How does a small protein hold on to a surface where charged and oily side chains sit side by side? Charges that leave water need compensating partners, while nonpolar groups need a close fit. That is the problem posed by this site on UPF0102 protein SAMN02745168_0660, from Eubacteriales. All structures and binding outcomes here are computed, not measured.

The target sequence: MNKKLAGRWGEAQTAAWLRDRGWEILGANYRTRFGEVDLIASDGKFIAFVEVKLRKSAAFASAAEAVDRRKQARIRTCAELYLSVNDCSLQPRFDVAELYGEGPGTPCTIRYIEDAF

The starting design, a 72-residue minibinder: QSFSFKFFDALLRTAYRGIRSIRRNGAVAKSIYEKLKSISESDEILGLISEEDREMFLDVAEYLIEQYEKSQ

Here is the predicted structure of the unmutated complex.
């Protein structure tokens, strides 16, 4: 499967999952010179910067395995830029969405980890 | 976590506070601007963090410096 298509599928699935739970999607694929953030969403109280990860197996249990310290720093920096540019005062949160499935056209399960880092 | 990474993290968080302060608290923004500009020019201080982390810090510091000077 094309990695770019699978990534966009995963983001779309996560966005739909968040919308079903009352979140508004504020941005997708937000890129700066420091890195990128997959999804930005808000429930009116928090603004979540969401990393979307595609995984083959739900048996692999570690959410923390997903985002190393340098990637966390890049995401935090992108978030600070977004908050500054948009004058956002909502409480920032850094989440991970782990998607388990075979890709587009197949069922997927989402494990959503709030405050992952 | 090593001292090197903890120090890098502290520098980054200071830069974040500076960026947030530009439109909200000019005195804090100026203080952070001057501090980070001085740090970015100090080989001794930059030598306390890894080369890769140093590059990222300098990118963020440069952004803060640009935004602060633009806001004046």
């Amino acid at each position: 499967m094309n990695k770019k298509l699978a990534g966009r599928w995963g983001e779309a699935q996560t966005a739909a999952w968040l919308r079903d739970r009352g979140w508004e999607i504020l941005g997708a694929n937000y890129r700066t010179r420091f890195g990128e953030v997959d999804l930005i969403a808000s429930d009116g109280k928090f603004i979540a910067f969401v990393e979307v990860k595609l995984r083959k197996s739900a048996a692999f249990a570690s959410a923390a395995e997903a985002v190393d310290r340098r990637k966390q720093a890049r995401i935090r920096t992108c978030a600070e830029l977004y908050l500054s540019v948009n004058d956002c005062s909502l409480q920032p949160r850094f989440d991970v969405a782990e998607l388990y499935g075979e890709g587009p056209g197949t069922p997927c399960t989402i494990r959503y980890i709030e405050d992952a880092f | 976590q090593s001292f090197s990474f903890k120090f890098f993290d502290a520098l980054l968080r200071t830069a974040y506070r500076g960026i947030r302060s530009i439109r909200r608290n000019g005195a804090v923004a100026k203080s952070i601007y001057e501090k980070l500009k001085s740090i970015s020019e100090s080989d001794e201080i930059l030598g306390l963090i890894s080369e890769e982390d140093r590059e990222m810090f300098l990118d963020v510091a440069e952004y803060l410096i640009e935004q602060y000077e633009k806001s004046q």

Each candidate makes one substitution in the current lead, the best binder so far.

Does predicted binding get worse or better on changing serine 50 to aspartate, in a binder loop where the serine has no lasting contact with the target?

Better, most likely, and this candidate becomes the current lead. Asp50 has no stable partner either, although the binder's Met56 now touches the target's Thr77. The contacts leave the gain largely unexplained, but a negative charge may suit the nearby target Arg70.

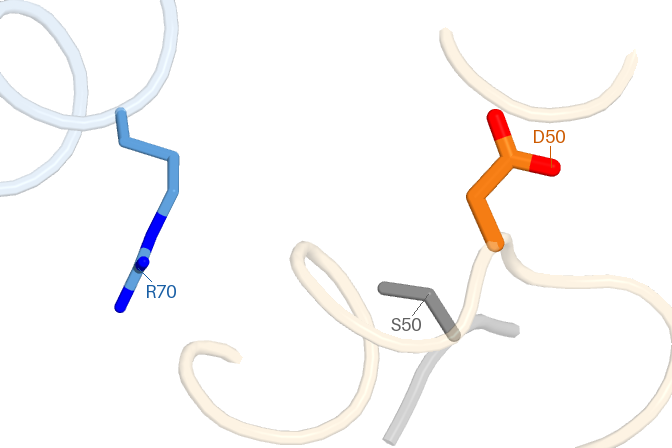
Serine 50 to aspartate, with the old side chain in gray, the new one in orange and the target's Arg70 in blue. These views use one predicted model apiece and draw its polar contacts as dashes; the discussion ignores those that don't recur across predictions.

How should asparagine 25 to arginine rank against the current lead, given that this asparagine in binder helix 1 keeps no regular contact with the target?

Far below it in predicted binding. The model cannot place the binder reliably, and no lost contact of the asparagine accounts for that.

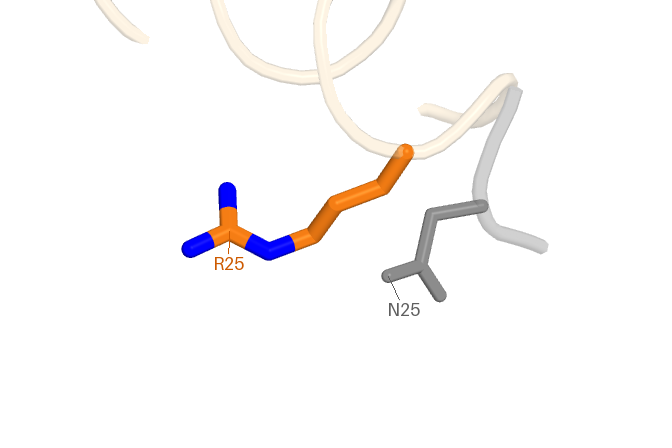
Asparagine 25 to arginine, with no target residue near enough to draw.

Would glutamate 52 to leucine compromise the binder's hold, when this helix 4 glutamate lies against the target's Arg70 and forms a salt bridge with it?

Yes, the predicted hold suffers badly, and no dependable bound arrangement emerges. Leucine could offer nonpolar contact but cannot pair with arginine's charge, which suggests that the salt bridge matters.

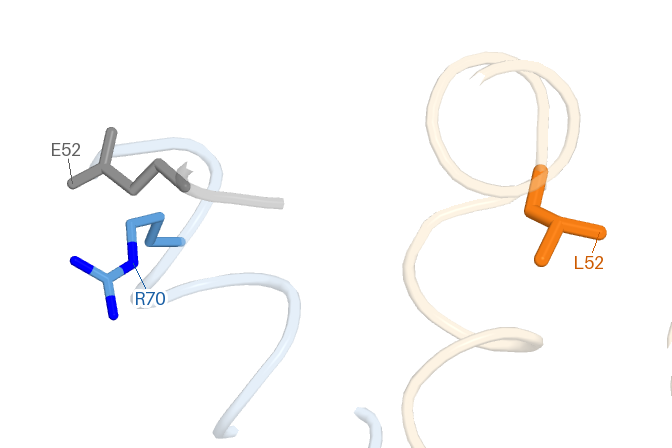
Glutamate 52 to leucine, overlaid on the earlier design's pose beside the target's Arg70.

Does the design bind better with methionine 56 to glutamate, replacing a helix 4 side chain that rests on the target's Ala73, Arg74 and Thr77?

No, it is predicted to bind far worse, and its placement becomes uncertain. An acid might look attractive beside Arg74, but the cost of stripping water from a carboxylate in this packed spot probably outweighs any attraction.

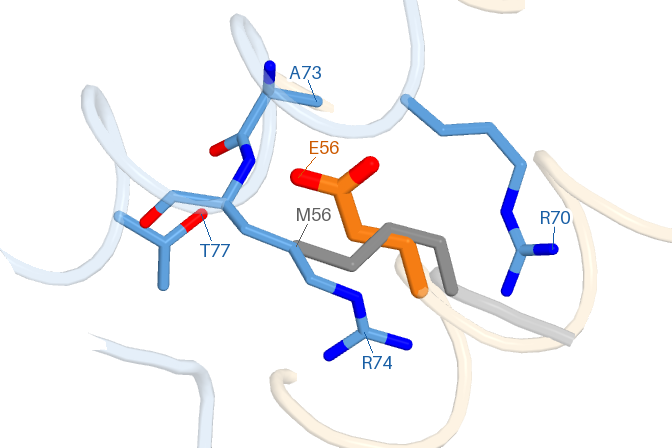
Methionine 56 to glutamate, overlaid on the earlier design's pose with the target's Arg70, Ala73, Arg74 and Thr77.

Might leucine 12 to phenylalanine be expected to weaken binding, where the helix 1 leucine only grazes the target's Ala73?

Yes, much poorer binding is expected, with no trustworthy model of the complex. The larger, rigid ring may crowd the interface or disturb the binder's own packing, though the contacts cannot settle this.

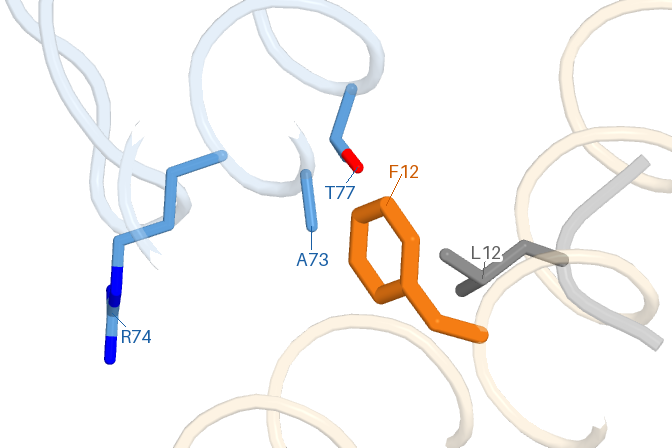
Leucine 12 to phenylalanine, near the target's Ala73, Arg74 and Thr77.

Would tyrosine 16 to serine hurt, given that this helix 1 tyrosine lies across the target's Arg76, Thr77 and Glu80 and hydrogen bonds to Thr77?

Yes, it is predicted to hurt greatly, leaving the binder without a convincing position. Serine retains a hydroxyl, but is probably too short to reach the same partner or cover the same surface.

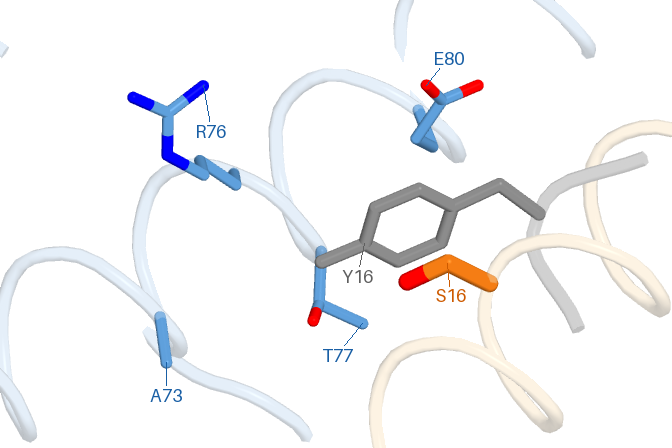
Tyrosine 16 to serine, facing the target's Ala73, Arg76, Thr77 and Glu80.

Is binding likely to get worse or better with tyrosine 63 to lysine, where the helix 4 ring meets the target's Arg33, Phe34 and Leu81?

Much worse, by prediction, and how the two proteins would meet is unclear. Lysine presumably gives up broad contact with the nonpolar Phe34 and Leu81 while bringing a like charge toward Arg33.

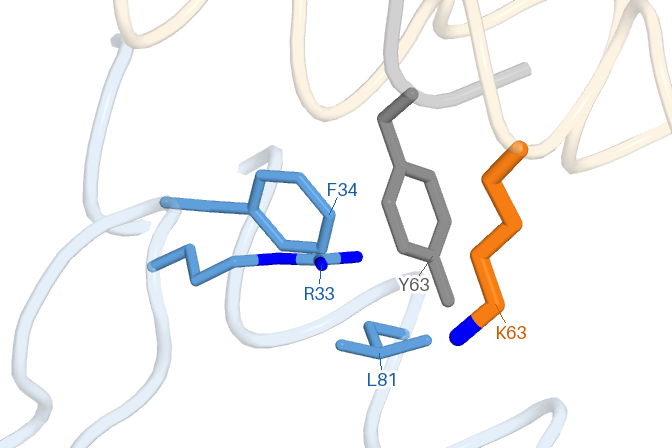
Tyrosine 63 to lysine, with the target's Arg33, Phe34 and Leu81.

Where should methionine 56 to phenylalanine rank, exchanging the flexible helix 4 side chain that touches the target's Ala73, Arg74 and Thr77?

Far above the current lead in predicted binding, so it takes over, carrying Asp50 with it. Phe56 keeps those neighbors and also reaches the target's Phe34. Elsewhere, binder Tyr16 gains a hydrogen bond to the backbone of target Thr77, and binder Ile19 settles against target Glu80 and Leu81. A nonpolar ring seems to fill the space between the target's loop and helix, perhaps seating the whole binder more snugly.

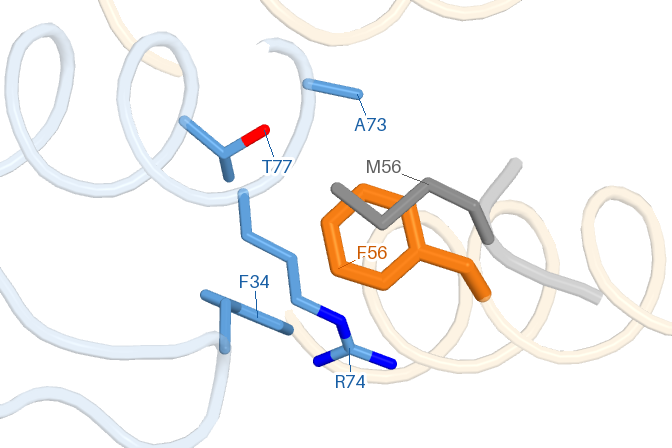
Methionine 56 to phenylalanine, among the target's Phe34, Ala73, Arg74 and Thr77.

Would tyrosine 16 to phenylalanine loosen the hold, now that the tyrosine touches the target's Arg76, Thr77 and Glu80 and hydrogen bonds to both the side chain and backbone of Thr77?

Yes, the modelled hold is much weaker. Phe16 still meets Thr77 and Glu80, but the hydrogen bonds and the Arg76 contact vanish. Binder Phe8 also leaves target Ala73, and binder Ile19 leaves target Glu80 and Leu81. Together with the serine result, this suggests that the position needs both ring and hydroxyl.

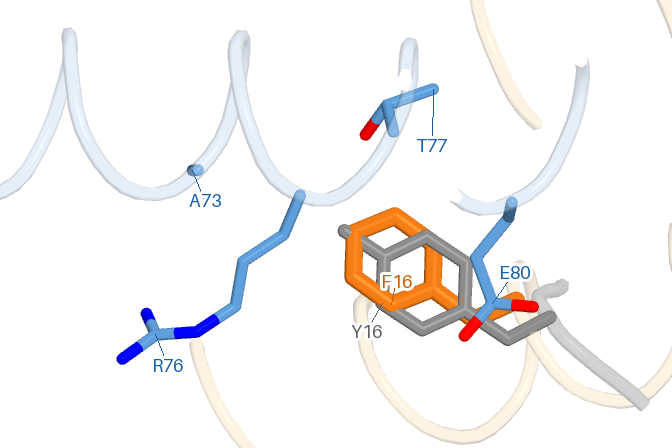
Tyrosine 16 to phenylalanine, beside the target's Ala73, Arg76, Thr77 and Glu80.

Does binding improve with arginine 23 to isoleucine, where the helix 1 arginine touches the target's Ser84 and Asp87 and forms a salt bridge with the latter?

No, computed binding is far worse. Ile23 retains only Ser84, and the salt bridge from binder Glu62 to target Arg33 also disappears. A short, neutral side chain cannot pair with Asp87, which probably explains much of the loss.

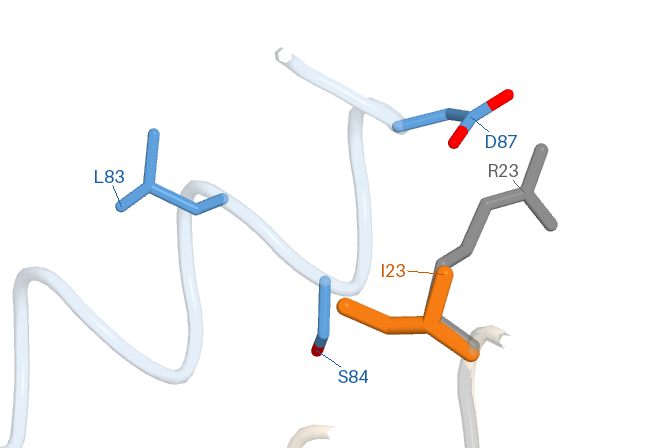
Arginine 23 to isoleucine, with the target's Leu83, Ser84 and Asp87.

Might arginine 23 to methionine bind more poorly than the current lead, replacing that same partner of the target's Ser84 and Asp87?

Yes, poorer binding is expected, though the drop is smaller than with isoleucine. Met23 likewise keeps Ser84 and loses Asp87, while the backbone hydrogen bond from binder Ile19 to target Ser84 goes. An unbranched chain may mimic arginine's stem better, but it still lacks the charge.

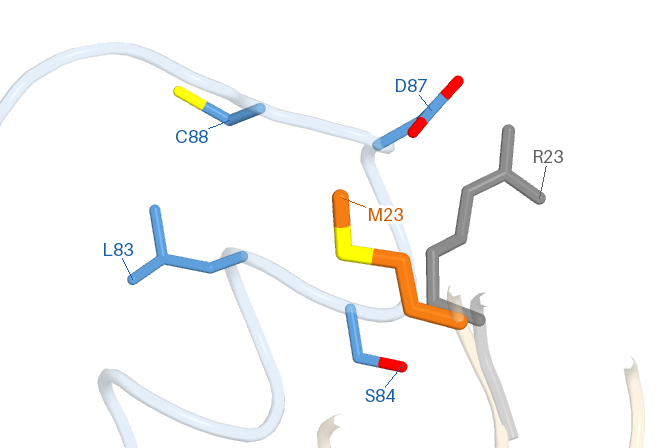
Arginine 23 to methionine, with the target's Leu83, Ser84, Asp87 and Cys88.

Would isoleucine 19 to phenylalanine hurt, when this helix 1 residue leans on the target's Glu80 and Leu81 and hydrogen bonds through its backbone to Ser84?

No, the model predicts no real effect, and the current lead keeps isoleucine. Phe19 adds target Phe34 to its packing partners but lacks the Ser84 bond. Binder Ile22, Arg23 and Val60 gain contacts with target Ser84, Leu83 and Thr77, respectively, while Arg23 loses its contact and salt bridge with target Asp87. The gains and losses plausibly cancel.

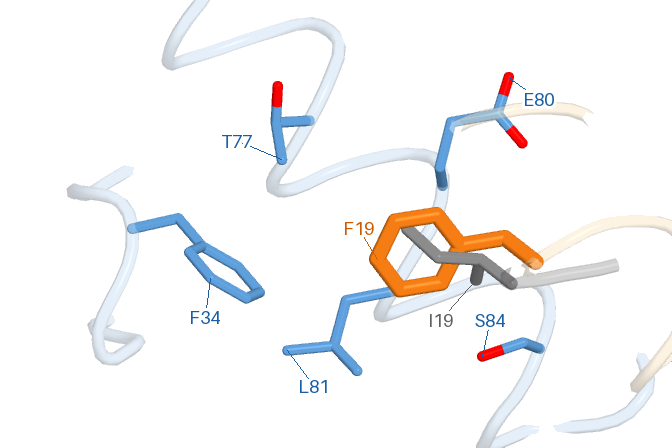
Isoleucine 19 to phenylalanine, among the target's Phe34, Thr77, Glu80, Leu81 and Ser84.

Does binding get worse or better with isoleucine 19 to tyrosine, starting from the same contacts with the target's Glu80, Leu81 and Ser84?

Far worse, according to the prediction. Tyr19 touches target Thr77, Glu80 and Leu81, and binder Phe5 and Asp53 gain packing against target Arg70. However, binder Tyr16 loses its bond to the Thr77 backbone, and binder Phe8 and Arg23 no longer rest on target Ala73 and Asp87, respectively. Since phenylalanine is tolerated, the likely trouble is the added hydroxyl, which finds no hydrogen bond on the target.

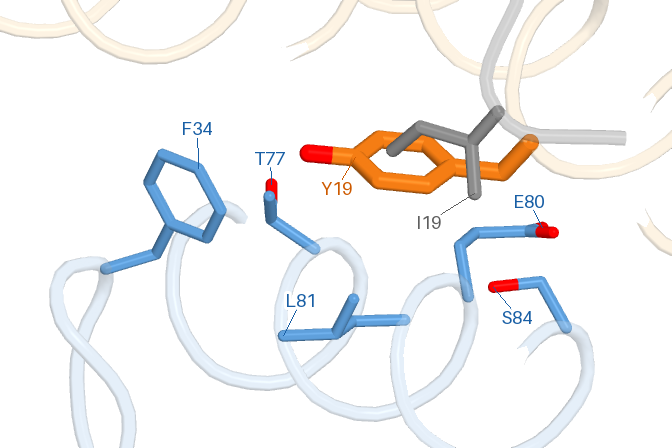
Isoleucine 19 to tyrosine, among the target's Phe34, Thr77, Glu80, Leu81 and Ser84.

How should phenylalanine 56 to tyrosine rank, altering the ring that sits among the target's Phe34, Ala73, Arg74 and Thr77?

Far below the current lead in modelled binding. Tyr56 hydrogen bonds to Thr77 and the Phe34 backbone, but stops packing against Ala73 and Thr77. The binder's acids also shift: Glu52 gains a salt bridge with target Arg74, while Asp50 and Asp53 lose theirs with target Arg69. As with glutamate here, a polar group seems to cost more than it returns.

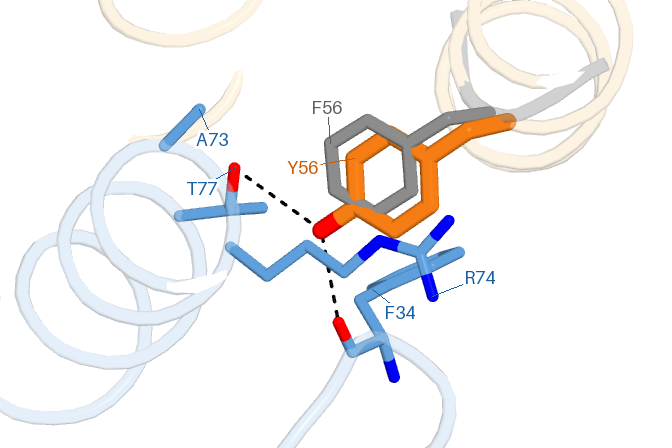
Phenylalanine 56 to tyrosine, with the target's Phe34, Ala73, Arg74 and Thr77.

Would aspartate 53 to tryptophan compromise the hold, given this helix 4 acid's salt bridges with the target's Arg69 and Arg70?

Yes, a large loss is predicted. Trp53 lies against both arginines but cannot balance their charge. Binder Phe8 parts from target Ala73, binder Ile19 parts from target Glu80, and binder Tyr16 loses its bond to the target backbone, so the bulk may also unsettle helix 1.

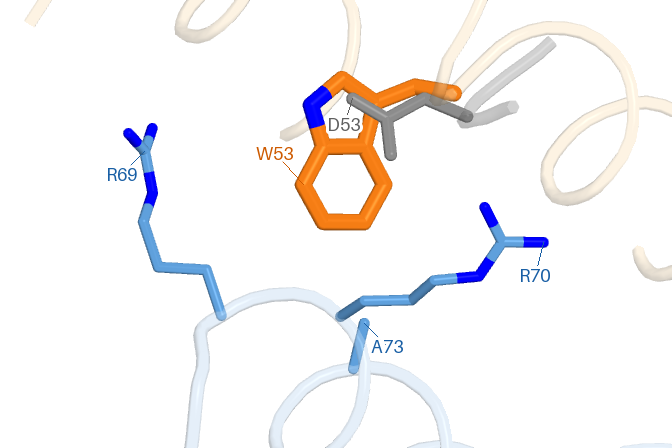
Aspartate 53 to tryptophan, near the target's Arg69, Arg70 and Ala73.

Does the design bind better with aspartate 50 to leucine, when in the current lead this loop acid forms salt bridges with the target's Arg69 and Arg70?

No, it is expected to bind worse. Leu50 only brushes the arginines. Binder Val60 gains contact with target Thr77, but binder Tyr16, Ile19 and Arg23 lose some of their interactions. Aspartate outranks both serine and leucine here, which points to its charge as the useful feature.

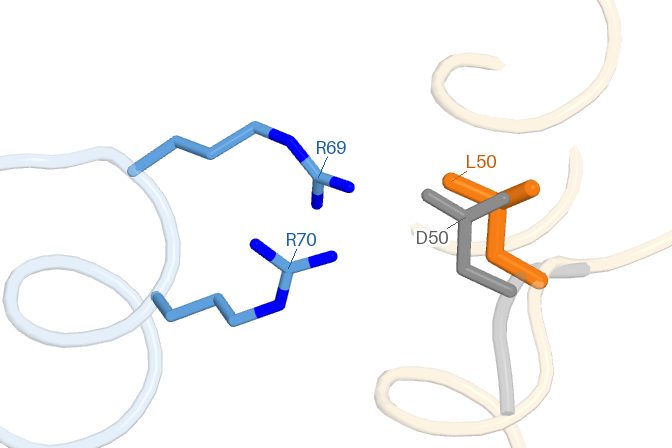
Aspartate 50 to leucine, beside the target's Arg69 and Arg70.

The best design overall combines serine 50 to aspartate with methionine 56 to phenylalanine. It is predicted to bind far better than the start, and its interface is modelled with confidence.

Its sequence: QSFSFKFFDALLRTAYRGIRSIRRNGAVAKSIYEKLKSISESDEILGLIDEEDREFFLDVAEYLIEQYEKSQ

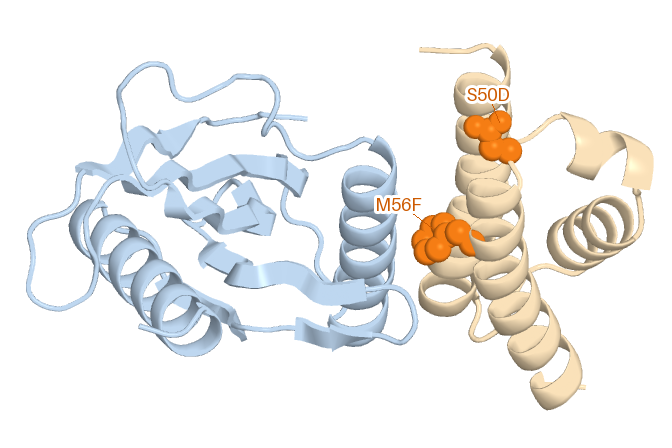
The whole final complex, with the target in pale blue, the binder in pale orange and the substituted Asp50 and Phe56 as orange spheres.

What, then, does this target want from a binder?

The predictions favor a closely fitted nonpolar center bordered by complementary charges. At the center, binder Phe56 spans the target's Phe34 and the helix around Thr77, while binder Tyr63 covers target Phe34 and Leu81. Binder position 16 favors tyrosine, whose ring packs and whose hydroxyl bonds to target Thr77. Position 19 accepts isoleucine or phenylalanine.

At the border, the predictions favor acids at binder positions 50, 52 and 53, facing the target's Arg69 and Arg70, and arginine at 23, facing target Asp87. Binder Arg20 also pairs with target Glu80, and binder Asp59, Glu62 and Glu66 with target Arg33, though no candidate tests these directly.

The predictions argue against trading the tested salt bridges for nonpolar bulk, stripping the ring or hydroxyl from binder Tyr16, placing lysine at 63, or adding polar groups at 19 or 56, even when new hydrogen bonds form. Phenylalanine at 12 and arginine at 25 are also disfavored, for reasons the contacts do not reveal.